The target is NAD(+) diphosphatase from Ligilactobacillus equi, possibly a single domain of it.

Target (residues written without a prefix): MRIEKVISMIVVNQQTDEILLIQQYGRKKNILVAGYLYQGENLKTAVKRELAEETGLTPTAIHFNRSKFYQPSNTLMCNFTVVVDGLEDFKVNNEVDRYAWFSRSKAQEAIWPGSLAEEFLLAYLNEKN

Starting antibody Fv (heavy chain H: and light chain L:, each numbered sequentially): VH: QVQLQQSGAELVKPGASVKLSCKASGYTFMKRFMQWVKQRPGQGLEWIGEIYPLDGATNYNQKFKGKATLTVDTSSSTAYMQLSSLTSEDSAVYYCANMSKDSTYWGQGTTLTVSS VL: DVVMTQTPLSLPVSLGDQASISCRSSQSLLDDDDDNYLHWYLQKPGQSPKLLIYKASNRASGVPDRFSGSGSGTDFTLKISRVEAEDLGVYFCSQSLGDEITFGGGTKLEIK

The two are predicted to dock like this:
């Protein structure tokens, strides 16, 4: 039985304490930066790679939050908090349509309702209270 | 090249269920939303819903809640749609699609016939 | 739900004519960045739909320049400057701004 491995990240702007949400592939749905873990790849290496590919940003800190096995897609999801200095310009790939920084309360309102991204975000916000 | 290959035609009896498949290739499967669309003969298009394969998050047309169930298997790059409690109104061609802003890809369609 | 209304339902034309198809939405399709999430598709007989115009006015790759889209907010128009035989089929508008994607009822372009 093969399990896919995925990383996702709560990207925090060090200057503003805001959270990054993105929209991809023509849908107006706010989601987290995420991607596959490649065969033999270290988790933090995958986080750095996906952040750079989708946003052009460089992390100043990476912290593991939690993991969840999502049975409907047979996927192990590993969620991280990723701090960026907030001074770099975005350099997005052609997959990302839009990105924006949201305050903590606005991020909770804006994220796709019922998604795993929402679940991870709410868990993050609850722990930081 | 992006390709969406759908499963073959189905002939089923009323009250049964069916599971249609859509195998994707040529792109990063988990990151593209997969939409499903219904078209009855000589009629327009109805969006059934979508799934985000990475997250498993779904969004359904209210009309199809309880009728359609969308799933994925990311390891095989395959999306599925199960249709339950079939009636003659479910007879249609069903498409899977990636409906991106500047590029779209549609499967070839699967014809479902519900006949007593 | 965003309701999409297309007119006319059937558009008979002669080859070489200009054709114009209207699409109206029940809500504005203009987002915060002034993009209109309105798209046009053509479905030729026996084929899957194909994208013609995205975000109201942008031609998809490989679409002839005789196709043009215009409009904003709730009112949109697809124009074909010189209809050719290969343009025959059913045209659909679609919106993707709302939570659910919806389609117009279609406009059949046919030779009179």
């Amino acid at each position: 039985m093969r399990i896919e491995k995925v990383i996702s990240m709560i990207v925090v702007n060090q200057q503003t304490d805001e959270i990054l949400l993105i929209q991809q592939y023509g849908r107006k749905k706010n989601i987290l930066v995420a991607g596959y873990l490649y065969q033999g790849e270290n988790l933090k290496t995958a986080v750095k790679r996906e952040l750079a590919e989708e946003t052009g940003l460089t992390p100043t800190a990476i912290h593991f939050n939690r993991s969840k096995f999502y049975q409907p897609s047979n996927t192990l999801m590993c969620n991280f908090t990723v701090v960026v200095d907030g001074l770099e310009d975005f350099k997005v790939n052609n997959e990302v349509d839009r990105y924006a920084w949201f305050s903590r309360s606005k991020a909770q309102e804006a994220i796709w309702p019922g998604s795993l991204a929402e679940e991870f975000l709410l868990a993050y916000l609850n722990e930081k209270n | 090249q992006v390709q969406l290959q759908q499963s073959g035609a189905e002939l089923v009896k009323p009250g049964a269920s069916v599971k249609l498949s859509c195998k994707a290739s040529g792109y990063t499967f988990m990151k593209r939303f997969m939409q499903w669309v219904k078209q009855r003969p000589g009629q327009g298009l109805e969006w059934i819903g979508e799934i985000y394969p990475l997250d498993g998050a779904t969004n359904y047309n209210q009309k199809f809640k309880g009728k359609a169930t969308l799933t994925v298997d990311t390891s095989s790059s395959t999306a599925y749609m199960q249709l339950s409690s079939l009636t003659s109104e479910d007879s249609a061609v069903y498409y899977c699609a990636n409906m991106s802003k500047d590029s779209t890809y549609w499967g070839q369609g699967t014809t479902l016939t519900v006949s007593s | 739900d965003v309701v999409m209304t297309q007119t006319p339902l059937s558009l008979p034309v002669s080859l070489g004519d200009q054709a114009s198809i209207s699409c109206r939405s029940s809500q504005s399709l203009l987002d915060d960045d002034d993009d209109n999430y309105l798209h046009w598709y053509l479905q030729k007989p026996g084929q899957s739909p194909k994208l013609l115009i995205y975000k109201a006015s942008n031609r998809a790759s490989g679409v002839p320049d005789r196709f043009s889209g215009s409009g904003s907010g709730t009112d949109f128009t697809l124009k074909i400057s010189r209809v050719e035989a290969e343009d025959l089929g059913v045209y659909f508008c679609s919106q993707s701004l709302g939570d659910e994607i919806t389609f117009g009822g279609g406009t059949k372009l046919e030779i009179k």

All structures and effects below are computed predictions, and none has been confirmed by experiment.

Q: With the starting design as the baseline, what do H:M30Y, H:A57L and L:G98W do?

A: They are predicted to weaken binding greatly, and the baseline stays. H:M30, in CDR-H1, lay against V6, G35 and Y36, H:A57 met W112 and S115, and L:G98 grazed R27. The candidate has no reliable placement on the target. Crowding by the larger side chains is plausible, but no single substitution can be blamed.

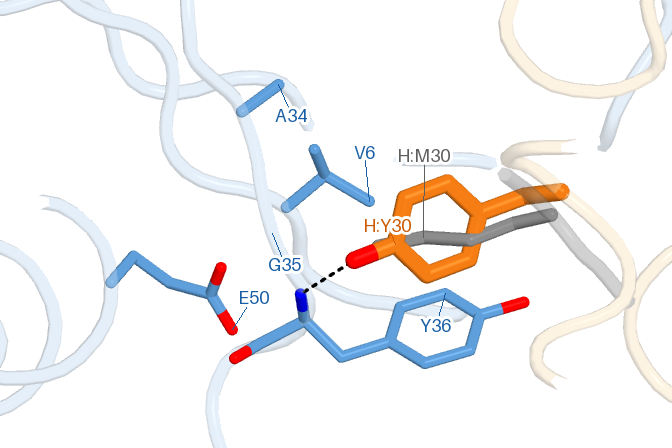
H:M30Y near V6, G35 and Y36, with the old side chain gray, the new one orange and target residues blue. In every panel, a dashed line is a polar contact in that particular model; the discussion ignores those that don't recur across predictions.

Q: How does a candidate with H:F33Y, H:A57V and L:S96A fare?

A: The predicted effect is strongly negative, so it is set aside. H:F33 rested against R27, K29 and W112, while the backbone of L:S96 in CDR-L3 hydrogen-bonded to R27. The substitutions look conservative, yet the new binding mode is too uncertain to show what they disturb.

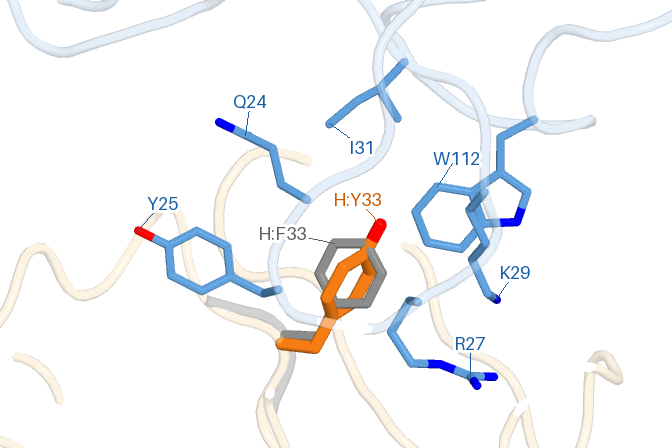
H:F33Y beside R27, K29 and W112.

Q: What follows from H:F33K with H:K101T?

A: The modelled interface deteriorates sharply, leaving the baseline unchanged. No dependable pose emerges, but chemistry suggests two costs. Lysine replaces an aromatic ring beside the positive R27 and K29, and threonine cannot keep the salt bridge from H:K101 to D97.

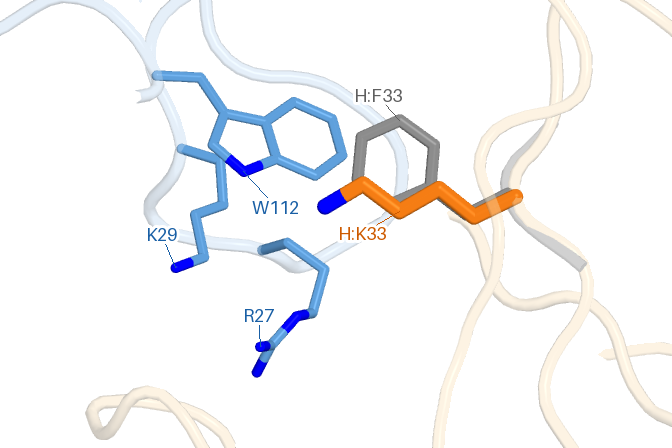
H:F33K with R27, K29 and W112.

Q: What about H:G56I in CDR-H2 and H:M99S in CDR-H3?

A: The pair is predicted to strengthen binding and becomes the baseline. Glycine only brushed Y70, whereas isoleucine packs against Y70 and S73. H:S99 remains at the edge of Y25, as methionine was, and H:K101 shifts its packing from D97 to Y25. The added nonpolar surface at H:I56 is a likely contributor, though it is not tested alone.

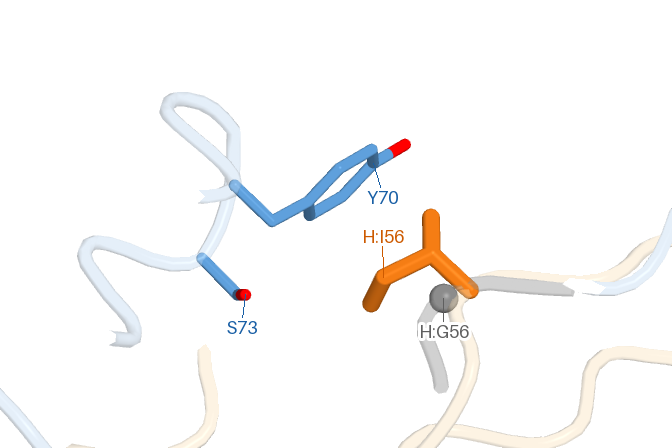
H:G56I next to Y70 and S73.

Q: How do H:S100L and L:Y37G compare with this baseline?

A: The predicted effect is negative, and neither is kept. Leucine turns a glancing contact with Y25 into real packing, but glycine removes the CDR-L1 ring that lay against K28. H:L54 also loses V6. These losses may outweigh the gain at Y25.

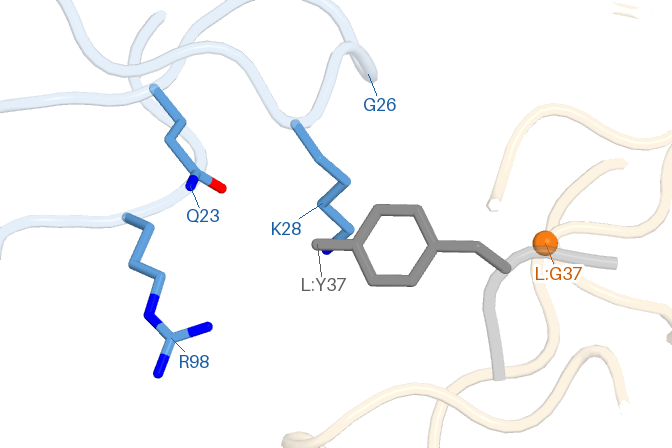
L:Y37G near Q23, G26 and K28.

Q: What happens with H:I56G and H:S99K?

A: Predicted binding weakens greatly, so the baseline stands. Returning to glycine gives up the packing on Y70 and S73, while lysine merely skims Y25 and G26. This fits a useful role for H:I56, although a poorly accommodated charge at H:K99 could contribute.

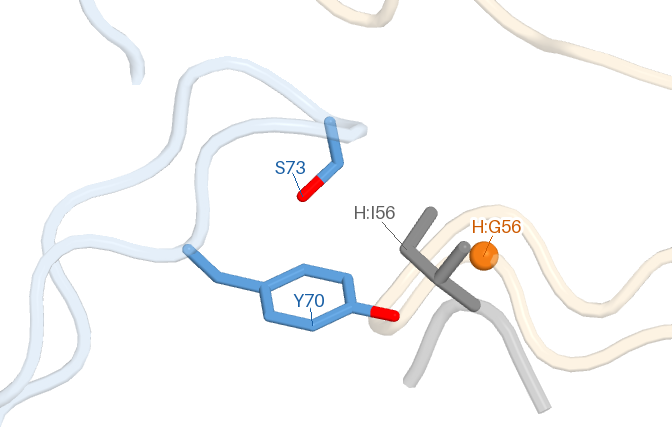
H:I56G beside Y70 and S73.

Q: What is the effect of H:Y52R, H:I56F and L:Y37R?

A: The modelled interface deteriorates severely, and the candidate is dropped without a trustworthy pose. H:Y52 packed on I31 and W112, H:I56 on Y70 and S73, and L:Y37 on K28. Arginine may be ill suited to the first, nonpolar site and repelled by K28, while phenylalanine may not fit where isoleucine did.

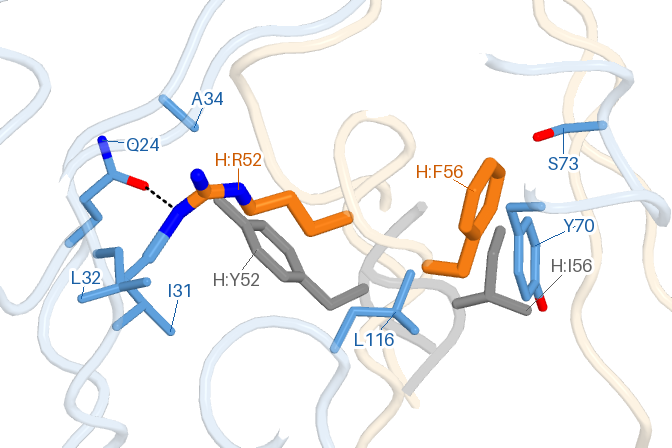
H:I56F and H:Y52R among I31, Y70 and S73.

Q: How does the design respond to H:K101R, L:D35Y and L:G98L?

A: They are predicted to weaken binding and are not carried forward. Arginine leaves Y25 to pack on N94, bond to the N93 and V96 backbones and pair with D97. However, L:Y35 forfeits the aspartate's salt bridge to R98, and L:L98 loses glycine's backbone hydrogen bond to R27. L:D32 takes over from L:D33 at R98. The light-chain losses may cancel arginine's new contacts.

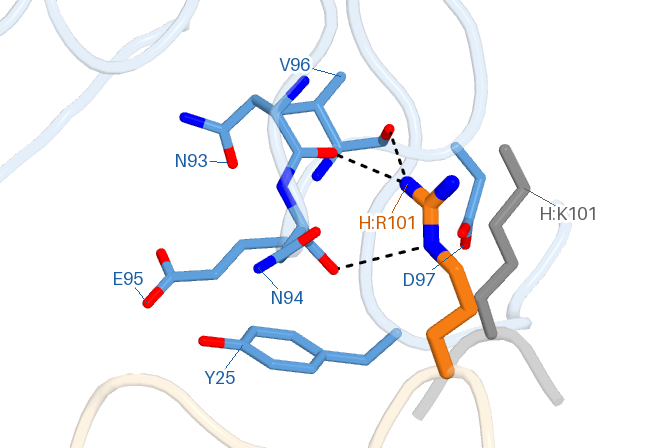
H:K101R with Y25, N93, N94, V96 and D97.

Q: What do H:K31F and H:A57L do together?

A: The modelled interface improves, making this the baseline. H:K31 formed salt bridges with E50 and E54, whereas phenylalanine packs on the strand residues V6, A34, G35 and Y36. H:L57 keeps W112 and adds S115, and the backbones of H:M30 and H:L54 gain hydrogen bonds to Y36 and S73. Burying nonpolar surface may be worth more here than pairing charges. H:A57L also appeared in the first candidate, so it is evidently tolerated with different partners.

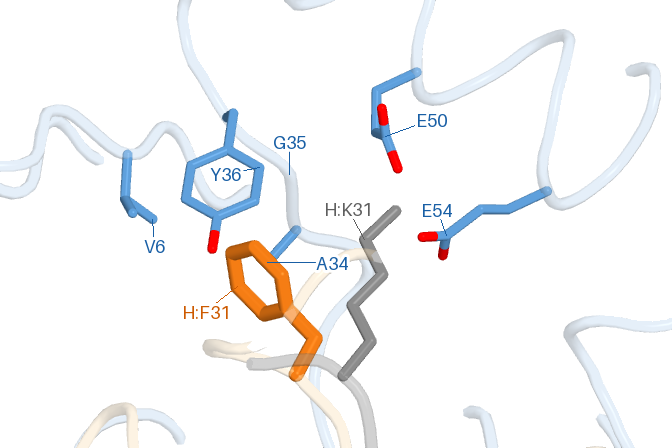
H:K31F amid V6, A34, G35, Y36, E50 and E54.

Q: Where do H:L54A, H:D55N and H:D102E lead?

A: The predicted effect is strongly negative, and the baseline holds. Alanine keeps the backbone bond to S73 but no longer reaches M77. Asparagine adds packing on Y70 yet loses the hydrogen bond to the L116 backbone, which a charged carboxylate probably accepts better. Glutamate, like aspartate, hardly meets N94, so the two CDR-H2 substitutions are the likelier causes.

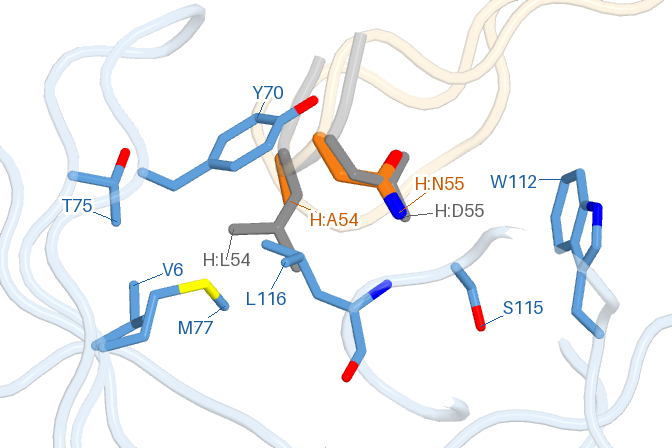
H:D55N and H:L54A near Y70, M77 and L116.

Q: What comes of H:T28L with H:F31Y?

A: Binding is predicted to weaken, so both are discarded. Leucine meets Y36 as threonine did, and tyrosine covers the same strand residues as phenylalanine. L:Y37 loses a hydrogen bond to Q23, but otherwise the contacts explain little. An added hydroxyl may be costly on this largely nonpolar patch.

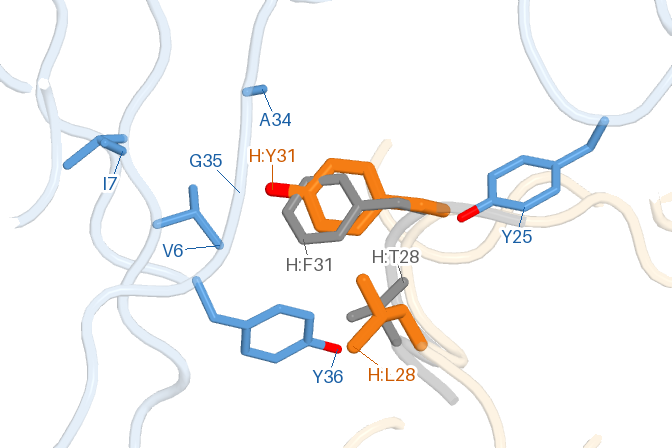
H:F31Y and H:T28L by V6, A34, G35 and Y36.

Q: How do H:R32H, H:D102K and L:Y37W affect the baseline?

A: They are predicted to strengthen binding greatly, and all are carried forward. Histidine trades a salt bridge with E95 for packing on Q24. Lysine lies against Y25 and N94, where aspartate only grazed N94. Tryptophan gives up the bond to Q23 but spreads across G26, R27 and K28. L:D99 loses its salt bridge to K29, while a like-charge approach between L:K55 and R98 disappears. Broader coverage of the Q24–K28 loop may explain the gain, though the credit cannot be divided.

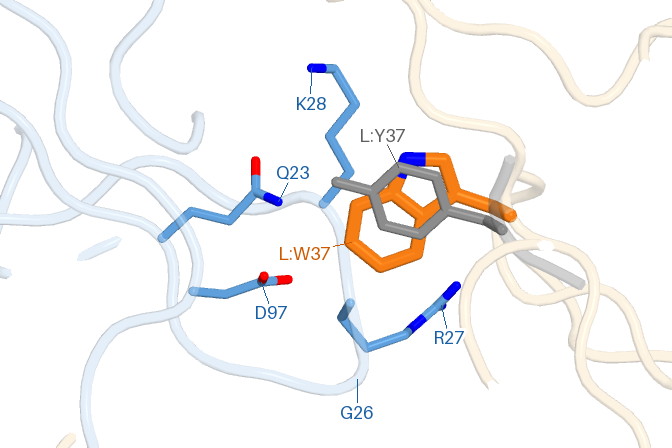
L:Y37W alongside Q23, G26, R27 and K28.

Q: What results from H:F31Y, H:L54V and H:L57F?

A: The modelled interface deteriorates sharply, and the baseline is retained. The antibody shifts, with H:Y31 leaving the strand patch to hydrogen-bond with E50 and contact E54 and E95. Valine meets A34 instead of V6, M77 and S73, H:F57 adds G114, and H:T28 loses Y36. The hydroxyl may favor a polar partner, but tyrosine stayed put beside H:T28L, so the other substitutions probably share in the shift.

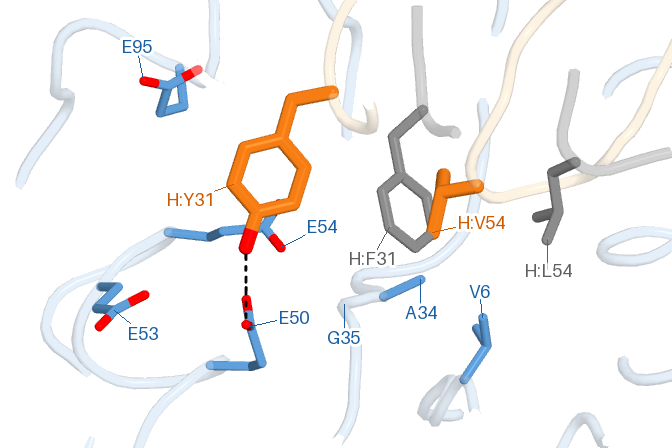
H:F31Y and H:L54V with V6, A34, E50, E54 and E95.

Q: What do L:D31G and L:S96K change?

A: The predicted effect is strongly negative, and neither is adopted. Glycine removes both packing and a salt bridge at K28. Lysine keeps the backbone bond to R27 but loses serine's bond to the G26 backbone, and H:F31 and H:H32 lose Q24. Removing an acid and adding a base probably suits this positive loop poorly.

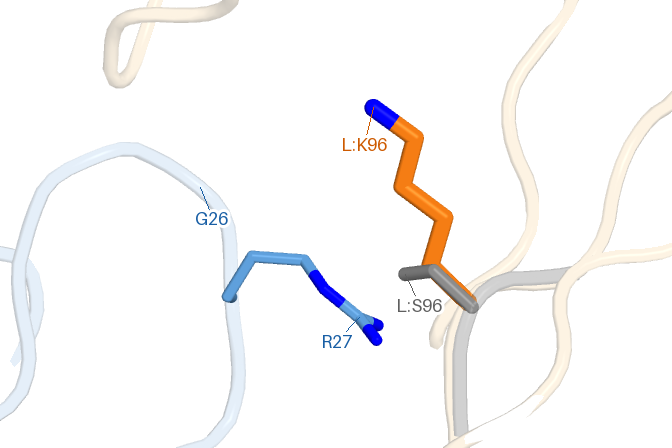
L:S96K beside G26 and R27.

The best design overall carries H:K31F, H:R32H, H:G56I, H:A57L, H:M99S, H:D102K and L:Y37W. Its interface is confidently modelled, and it is predicted to bind far more strongly than the start.

Final design: VH: QVQLQQSGAELVKPGASVKLSCKASGYTFMFHFMQWVKQRPGQGLEWIGEIYPLDILTNYNQKFKGKATLTVDTSSSTAYMQLSSLTSEDSAVYYCANSSKKSTYWGQGTTLTVSS VL: DVVMTQTPLSLPVSLGDQASISCRSSQSLLDDDDDNWLHWYLQKPGQSPKLLIYKASNRASGVPDRFSGSGSGTDFTLKISRVEAEDLGVYFCSQSLGDEITFGGGTKLEIK

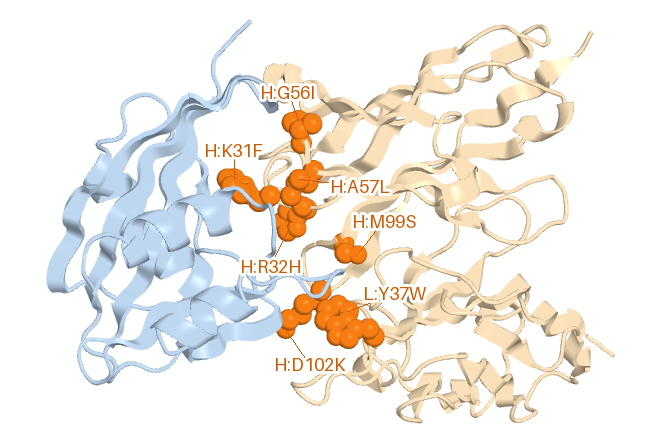
The final complex, with the target pale blue, the binder pale orange and side chains that differ from the start as orange spheres.

The predictions favor nonpolar coverage of the target's strands and nearby surface, although every substitution was judged alongside others. That means H:F31 over V6 and A34–Y36, H:M30 against Y36, H:L54 on V6 and M77, and H:I56 by P72 and S73. H:F33, H:Y52 and H:L57 surround W112, while H:D55 accepts a hydrogen bond from the L116 backbone.

Along the Q24–K29 loop, they favor H:H32 at Q24, the long H:K102 at Y25 and a broad ring at L:W37. Small residues at L:S96 and L:G98 hydrogen-bond to the loop, and the acids H:E50 and L:D31–D33 complement R27, K28 and R98.

They argue against adding positive charge beside R27–K29, removing the light-chain acids, trimming H:L54, H:I56 or L:W37, and putting a hydroxyl on H:F31. Extra salt bridges do not guarantee a better prediction, since the favored design gives up those to E50, E54 and E95 while gaining packing.